# Minibinder substitutions against a carboxypeptidase regulatory-like domain

The target is a carboxypeptidase regulatory-like domain-containing protein from Nocardiopsaceae.

Target sequence: MTGPDGEEHPPERVMAAARAAHRMRRPDTVLADLLSDSAADPPPGLRAGPGPRLLTFGAAGVELHLQVTVHGDTCDIAGQLVPPARSAVEFRHAGGAFHHTSDSDGAFVLRSLPRTPFSLVCSPSLPGSRPLATPWTPVR

Starting minibinder: SEEEERKMREQFREAIYWFYRVGLRRTGGGKSPALREMERKLREFENANPQQMVDIVLEVLALYKEILENH

Computed backbone of the complex, before any changes:
Amino acid sequence: MTGPDGEEHPPERVMAAARAAHRMRRPDTVLADLLSDSAADPPPGLRAGPGPRLLTFGAAGVELHLQVTVHGDTCDIAGQLVPPARSAVEFRHAGGAFHHTSDSDGAFVLRSLPRTPFSLVCSPSLPGSRPLATPWTPVR
Amino acid sequence: SEEEERKMREQFREAIYWFYRVGLRRTGGGKSPALREMERKLREFENANPQQMVDIVLEVLALYKEILENH
Repeated sequence: MTGPDGEEHPPERVMAAARAAHRMRRPDTVLADLLSDSAADPPPGLRAGPGPRLLTFGAAGVELHLQVTVHGDTCDIAGQLVPPARSAVEFRHAGGAFHHTSDSDGAFVLRSLPRTPFSLVCSPSLPGSRPLATPWTPVR
Repeated sequence: SEEEERKMREQFREAIYWFYRVGLRRTGGGKSPALREMERKLREFENANPQQMVDIVLEVLALYKEILENH
């Protein structure tokens, strides 16, 4: 009588989680540092009303400036690369990814995104450039 | 949403505990450095932010593979 001895093989849920973690850490990218986050560094001076969350990420001479606006269970992200360059933009989350292309100045708007921890991967269309990835970041 | 972050945490927790349980079984419950490091990572996981969660999952997976290779 042979019992199930597949306990040495990971269940599909475990395999899926491992694959998700591998996709979420992209060794082909330059991982950006979080340079500023308005949610962590409240505005000085006069009290400002609620506004979009402002994030700046940077690495390898490239900065990515984001405005994140929450709408219930979704969010919008407006972004700008510095220096400007047309780029492929990928919004990544645990359930998948959304793909977009910035304009020629490196500006983009992603709308109706799931309100979930995310990473953006920006790939300038210039030869020799490496994609830049943000760390996984909660949407407040 | 907070619920979607919680679901991600639950999925990753299930995976790292599975790796740990198999590692424990393969070492016979012995004291291996890789198993001890897994234990530390499991403790760190409970307060991990999303980036840290991803890092811990991959670190635990690497330790699991080390145990399989040596036991």

All structures and binding changes here are computed predictions, not measurements.

## Round 1: S1W

S1W is probably neutral for predicted binding. At the binder's N-terminus, Ser1 forms a backbone-to-backbone hydrogen bond with target Arg115, whereas Trp1 rests against that arginine. The exchange seems even, and Ser1 stays.

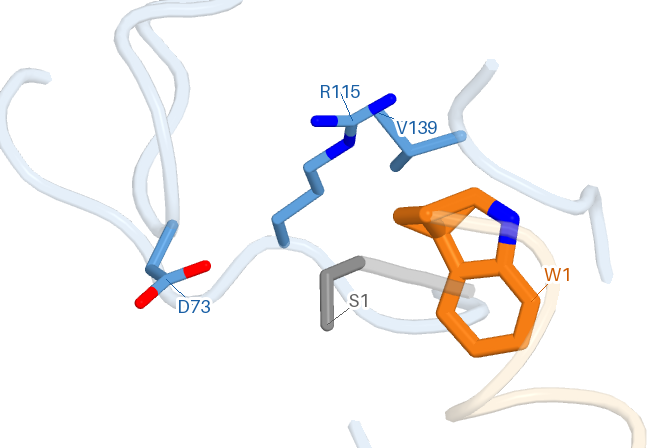
S1W beside target Arg115 and Val139, with the old side chain gray, the new one orange and target residues blue. Only one of the repeated predictions is pictured each time, with dashes for its possible hydrogen bonds; the text goes by what most predictions agree on, which may be fewer bonds.

## Round 2: L58S

Predicted affinity is reduced after L58S. Leu58, on binder helix 3, lies against target Ala21, His22 and Arg25. The variant has no reliable pose, but small, polar serine probably cannot cover this patch. Leu58 is retained.

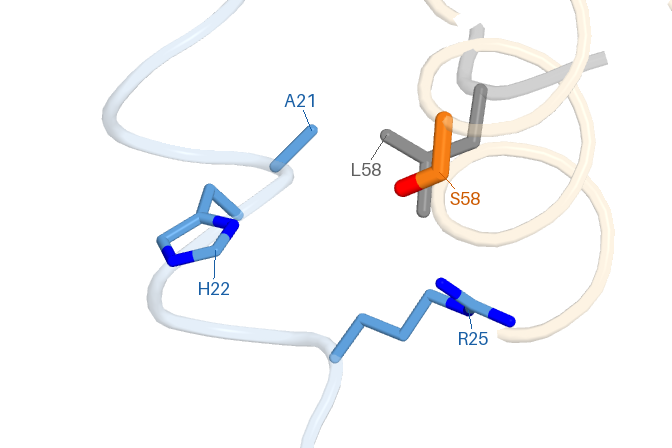
L58S with target Ala21, His22 and Arg25.

## Round 3: E14R

E14R yields a looser binder in the prediction. Glu14, on binder helix 1, lies along target Arg13 and forms a salt bridge with it. The variant's placement is uncertain, though facing one positive charge with another is a plausible cause. Glu14 remains.

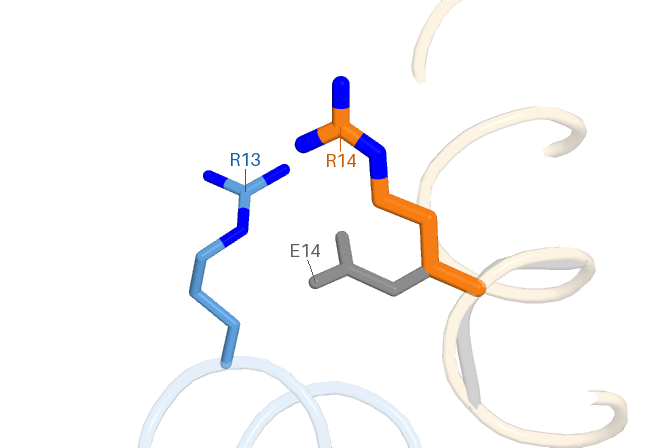
E14R near target Arg13, with the variant overlaid on the earlier pose.

## Round 4: P50N

Once P50N is introduced, the modelled interaction weakens sharply. Pro50, on binder helix 3, sits against target Pro117, Trp136 and Pro138. No dependable pose emerges for the variant; a polar amide is presumably a poor partner for these largely nonpolar rings. The substitution is dropped.

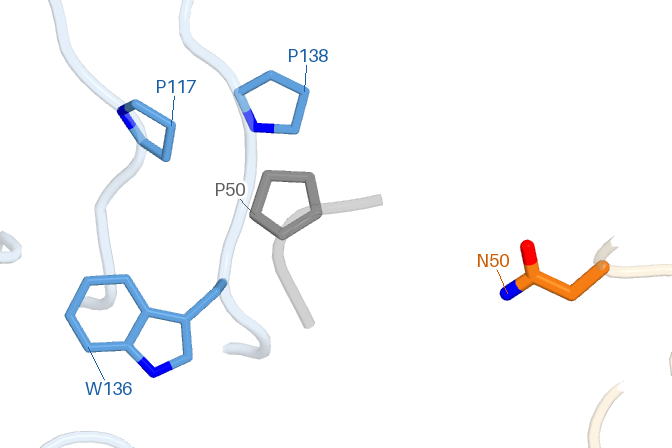
P50N overlaid on the earlier pose, with target Pro117, Trp136 and Pro138.

## Round 5: P50L

P50L is predicted to make a much better binder. Leu50 keeps proline's partners and also reaches target Thr137, suggesting that a longer hydrophobic side chain fills this site more fully. Binder Glu5 gains contact with target Pro138, while binder Glu4 and Val54 lose their packing on target Thr116 and Ala21, respectively. P50L enters the working design.

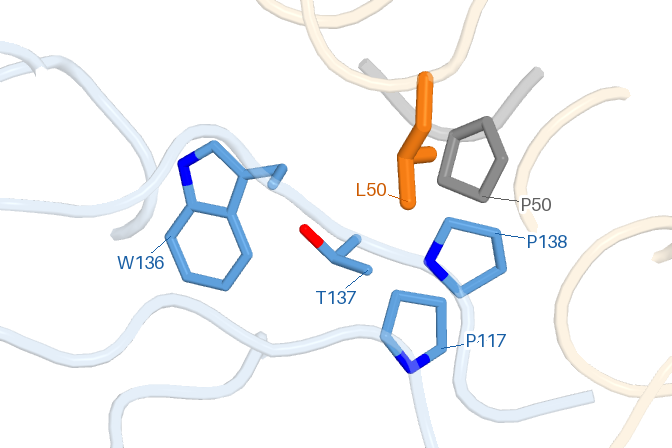
P50L among target Pro117, Trp136, Thr137 and Pro138.

## Round 6: L61Y

Computed affinity is essentially unchanged after L61Y. Leu61, on binder helix 3, only grazes target Ala18, while Tyr61 reaches target Met15. Contacts shift elsewhere too: binder Gln51 meets target Leu31, but binder Leu50 leaves target Thr137. Gains and losses may cancel, and Leu61 stays.

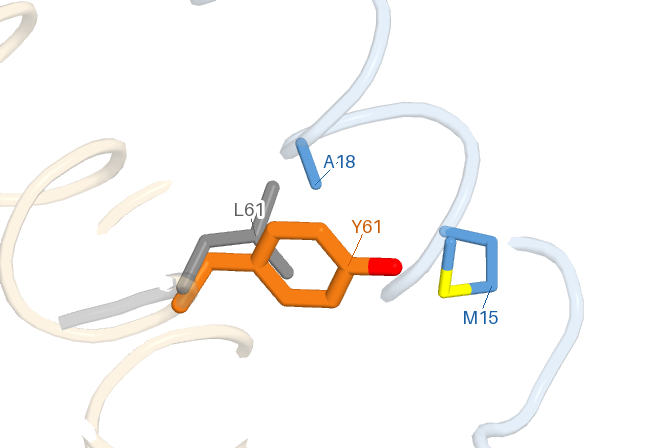
L61Y with target Met15 and Ala18.

## Round 7: Q51M

Applied to the working design, Q51M yields a far looser predicted binder. Gln51, on binder helix 3, rests on target Pro135 and hydrogen-bonds to the backbone of target Trp136. Met51 lacks the amide and merely brushes Trp136. Losing that bond probably outweighs the new contacts, which include a salt bridge from binder Asp55 to target Arg25. Gln51 is kept.

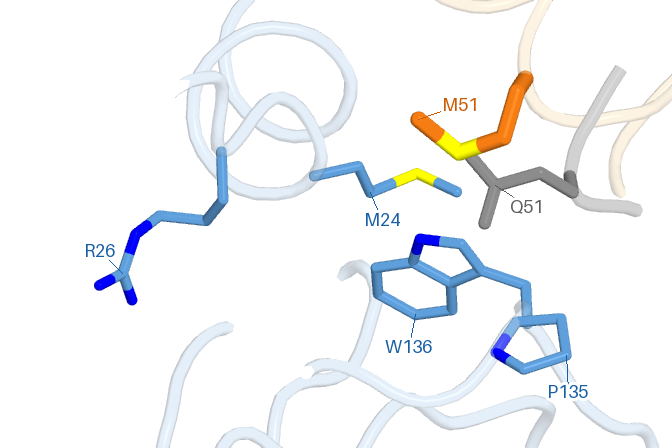
Q51M with target Met24, Arg26, Pro135 and Trp136.

## Round 8: E5A

With E5A in place, the predicted interaction weakens. In the working design, Glu5 on binder helix 1 lies against target Pro138 and forms a salt bridge with target Arg140. Ala5 has no charge and only skims target Pro117 and Pro138, so either lost interaction could be responsible. It is not adopted.

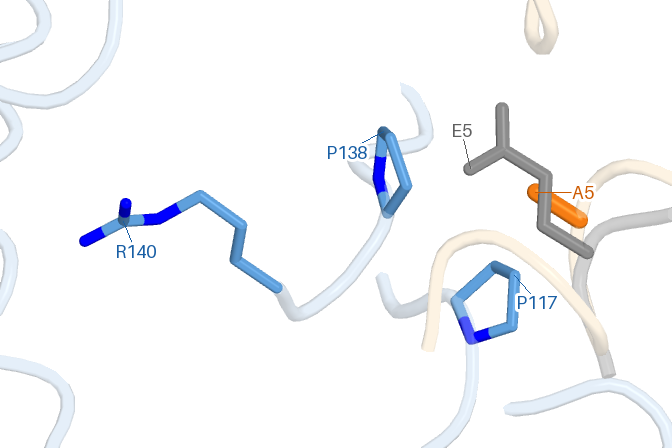
E5A near target Pro117, Pro138 and Arg140.

## Round 9: E5Q

E5Q probably makes a worse binder, by prediction. Gln5 is about the size of glutamate and preserves the packing on target Pro138, but loses the salt bridge to target Arg140. This points to the charge as what matters, although contacts elsewhere also shift. The working design stands.

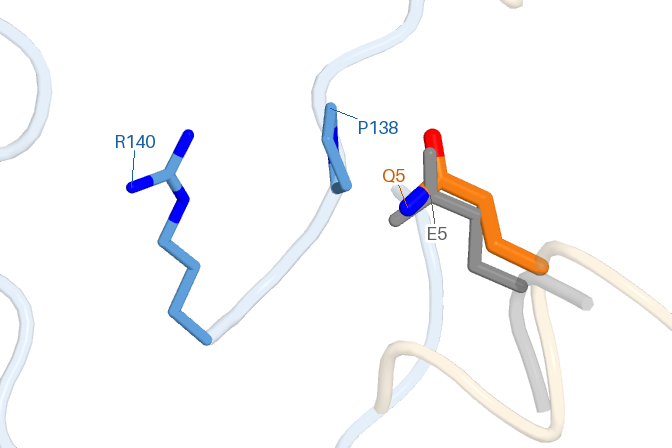
E5Q with target Pro138 and Arg140.

## Round 10: E5R

Modelled affinity falls after E5R. Arg5 makes little contact with target Pro138 and puts a positive charge near target Arg140. Alanine, glutamine and arginine all forfeit the salt bridge, a likely common cause, though all also cost binder Leu50 its contact with target Thr137. Glu5 stays.

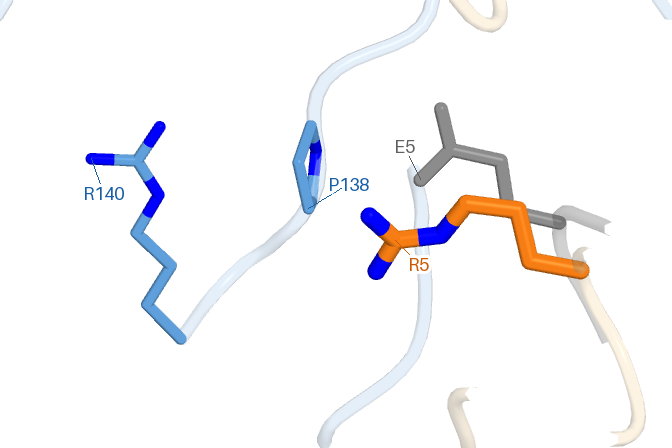
E5R beside target Pro138 and Arg140.

## Round 11: V22I

V22I yields a binder predicted to match the working design. On binder helix 1, Val22 and Ile22 both lie against target Glu8. The extra carbon finds no new partner, and Val22 is retained.

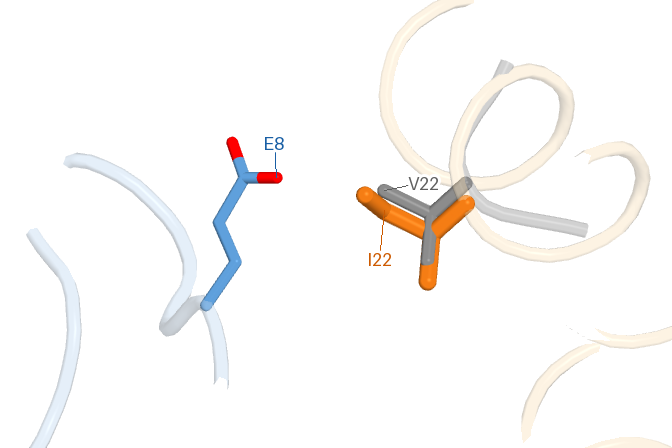
V22I next to target Glu8.

## Round 12: L61V

Once L61V is introduced, the computed interaction persists much as before. Like leucine, Val61 makes only glancing contact with target Ala18, so shortening the side chain seems to give up little. Leu61 remains.

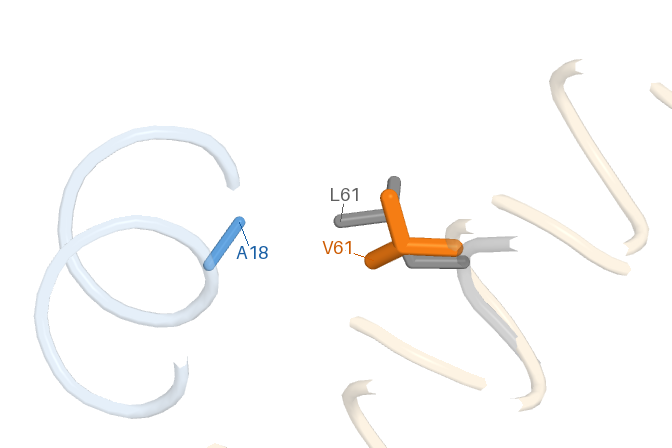
L61V opposite target Ala18.

## Round 13: E4L

E4L is likely a neutral change in predicted binding. Glu4, on binder helix 1, just brushes target Arg115 and Thr116, and Leu4 is similarly distant from target Thr116 and Pro117. Neither appears to contribute much from this peripheral position, and Glu4 stays.

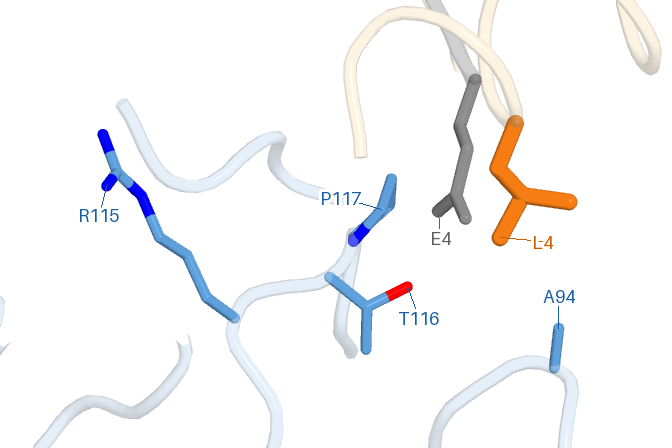
E4L near target Ala94, Arg115, Thr116 and Pro117.

## Round 14: F19V

Predicted affinity improves after F19V. Phe19, on binder helix 1, presses against target Val14, whereas Val19 has no stable target contact. The gains appear elsewhere: binder Phe12 picks up target Ala20 and Met24, and binder Leu61 settles onto target Ala18, although binder Val22 leaves target Glu8. Removing the bulky ring may let the binder's helices seat better against the target helix. F19V joins P50L in the working design.

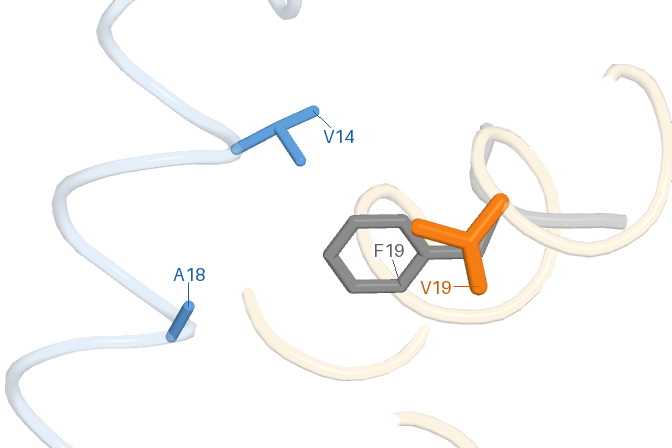
F19V with target Val14 and Ala18.

## Round 15: L58Y

Applied to this binder, L58Y is expected to loosen binding. Of leucine's partners on the target, Tyr58 keeps Arg25 but loses Ala21 and His22. With serine also faring worse, the site seems to suit a medium-sized aliphatic side chain. Leu58 is kept.

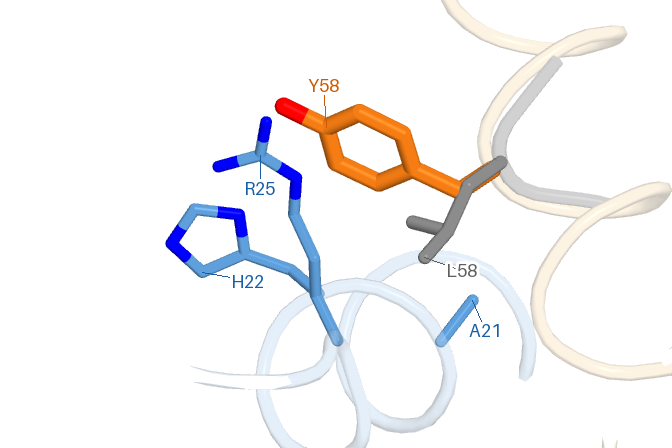
L58Y with target Ala21, His22 and Arg25.

## Round 16: Q51M

When Q51M is introduced again, now alongside Val19, the predicted interaction weakens greatly. This time the variant cannot be placed with confidence. Methionine cannot reproduce glutamine's hydrogen bond to the target Trp136 backbone, which remains the likeliest explanation. Gln51 stays.

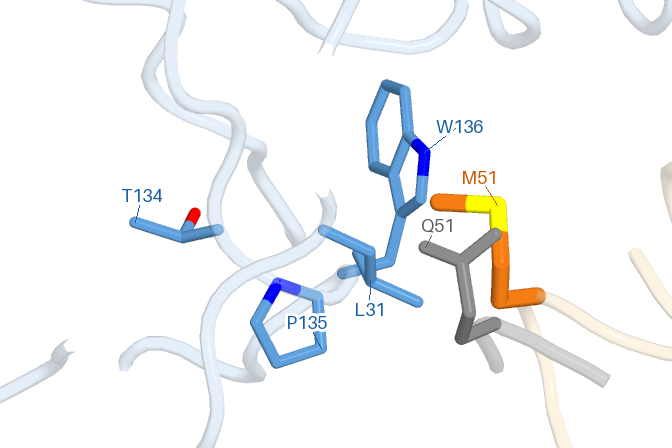
Q51M with target Leu31, Thr134, Pro135 and Trp136.

## Round 17: L61W

L61W is predicted to make a much worse binder. Leu61 now sits on target Ala18, and Trp61 extends further, to target Pro10, Val14 and Met15. However, binder Phe12 loses target Ala20 and Met24, and binder Met8 loses target Pro117. The large indole may lever helix 1 out of position. Tyrosine was tolerated, but with Phe19 present, so size and context cannot be separated. Leu61 is retained.

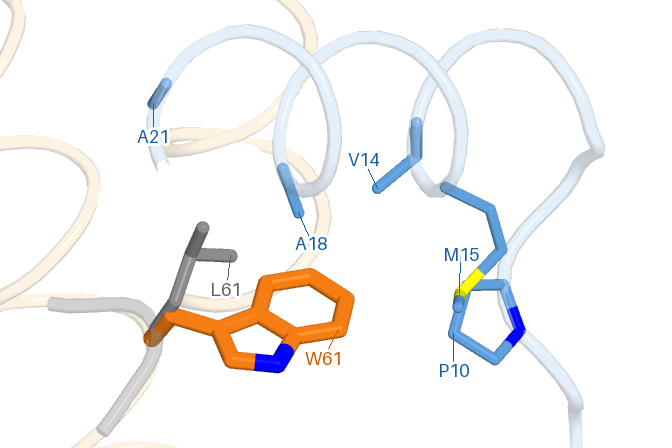
L61W among target Pro10, Val14, Met15, Ala18 and Ala21.

## What the predictions favor

The best design carries F19V/P50L. It has a confidently modelled interface and is predicted to bind far better than the starting minibinder.

Final sequence: SEEEERKMREQFREAIYWVYRVGLRRTGGGKSPALREMERKLREFENANLQQMVDIVLEVLALYKEILENH

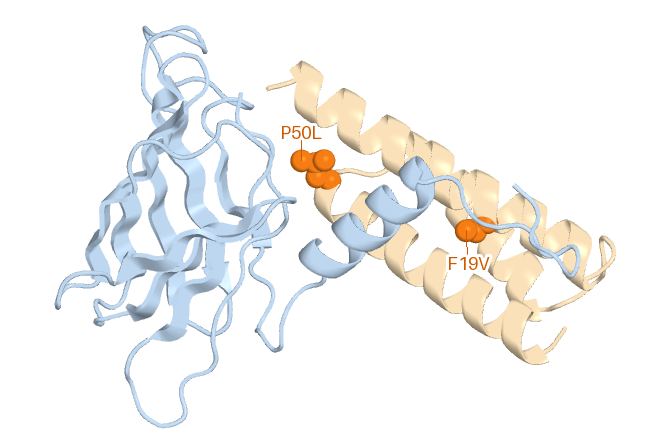
The final complex, with the target pale blue, the binder pale orange and the substituted side chains as orange spheres.

The predictions favor nonpolar coverage of two target surfaces. Against the loop residues Pro117 and Trp136 to Pro138, binder position 50 does best with leucine. Along the target helix from Val14 to Met24, position 58 prefers leucine to serine or tyrosine, and position 19 does better with valine than phenylalanine. Binder Met8, Phe12, Ala15, Val54 and Val57 also line this helix, and binder Trp18 covers target Glu8 to Pro11 and Val14, but these positions are untested.

The favored polar residues are binder Gln51, which hydrogen-bonds to the target Trp136 backbone, and binder Glu14, which pairs with target Arg13. Glutamate is also preferred at binder position 5, although its salt bridge to target Arg140 is not evident in the final model.

Binder positions 1, 4 and 22 tolerate the substitutions tried, and position 61 accepts valine or tyrosine in the Phe19 background. The predictions argue against arginine at 5 or 14, small polar residues at 50 or 58, methionine at 51, and tryptophan at 61, where added local contact comes with lost packing elsewhere.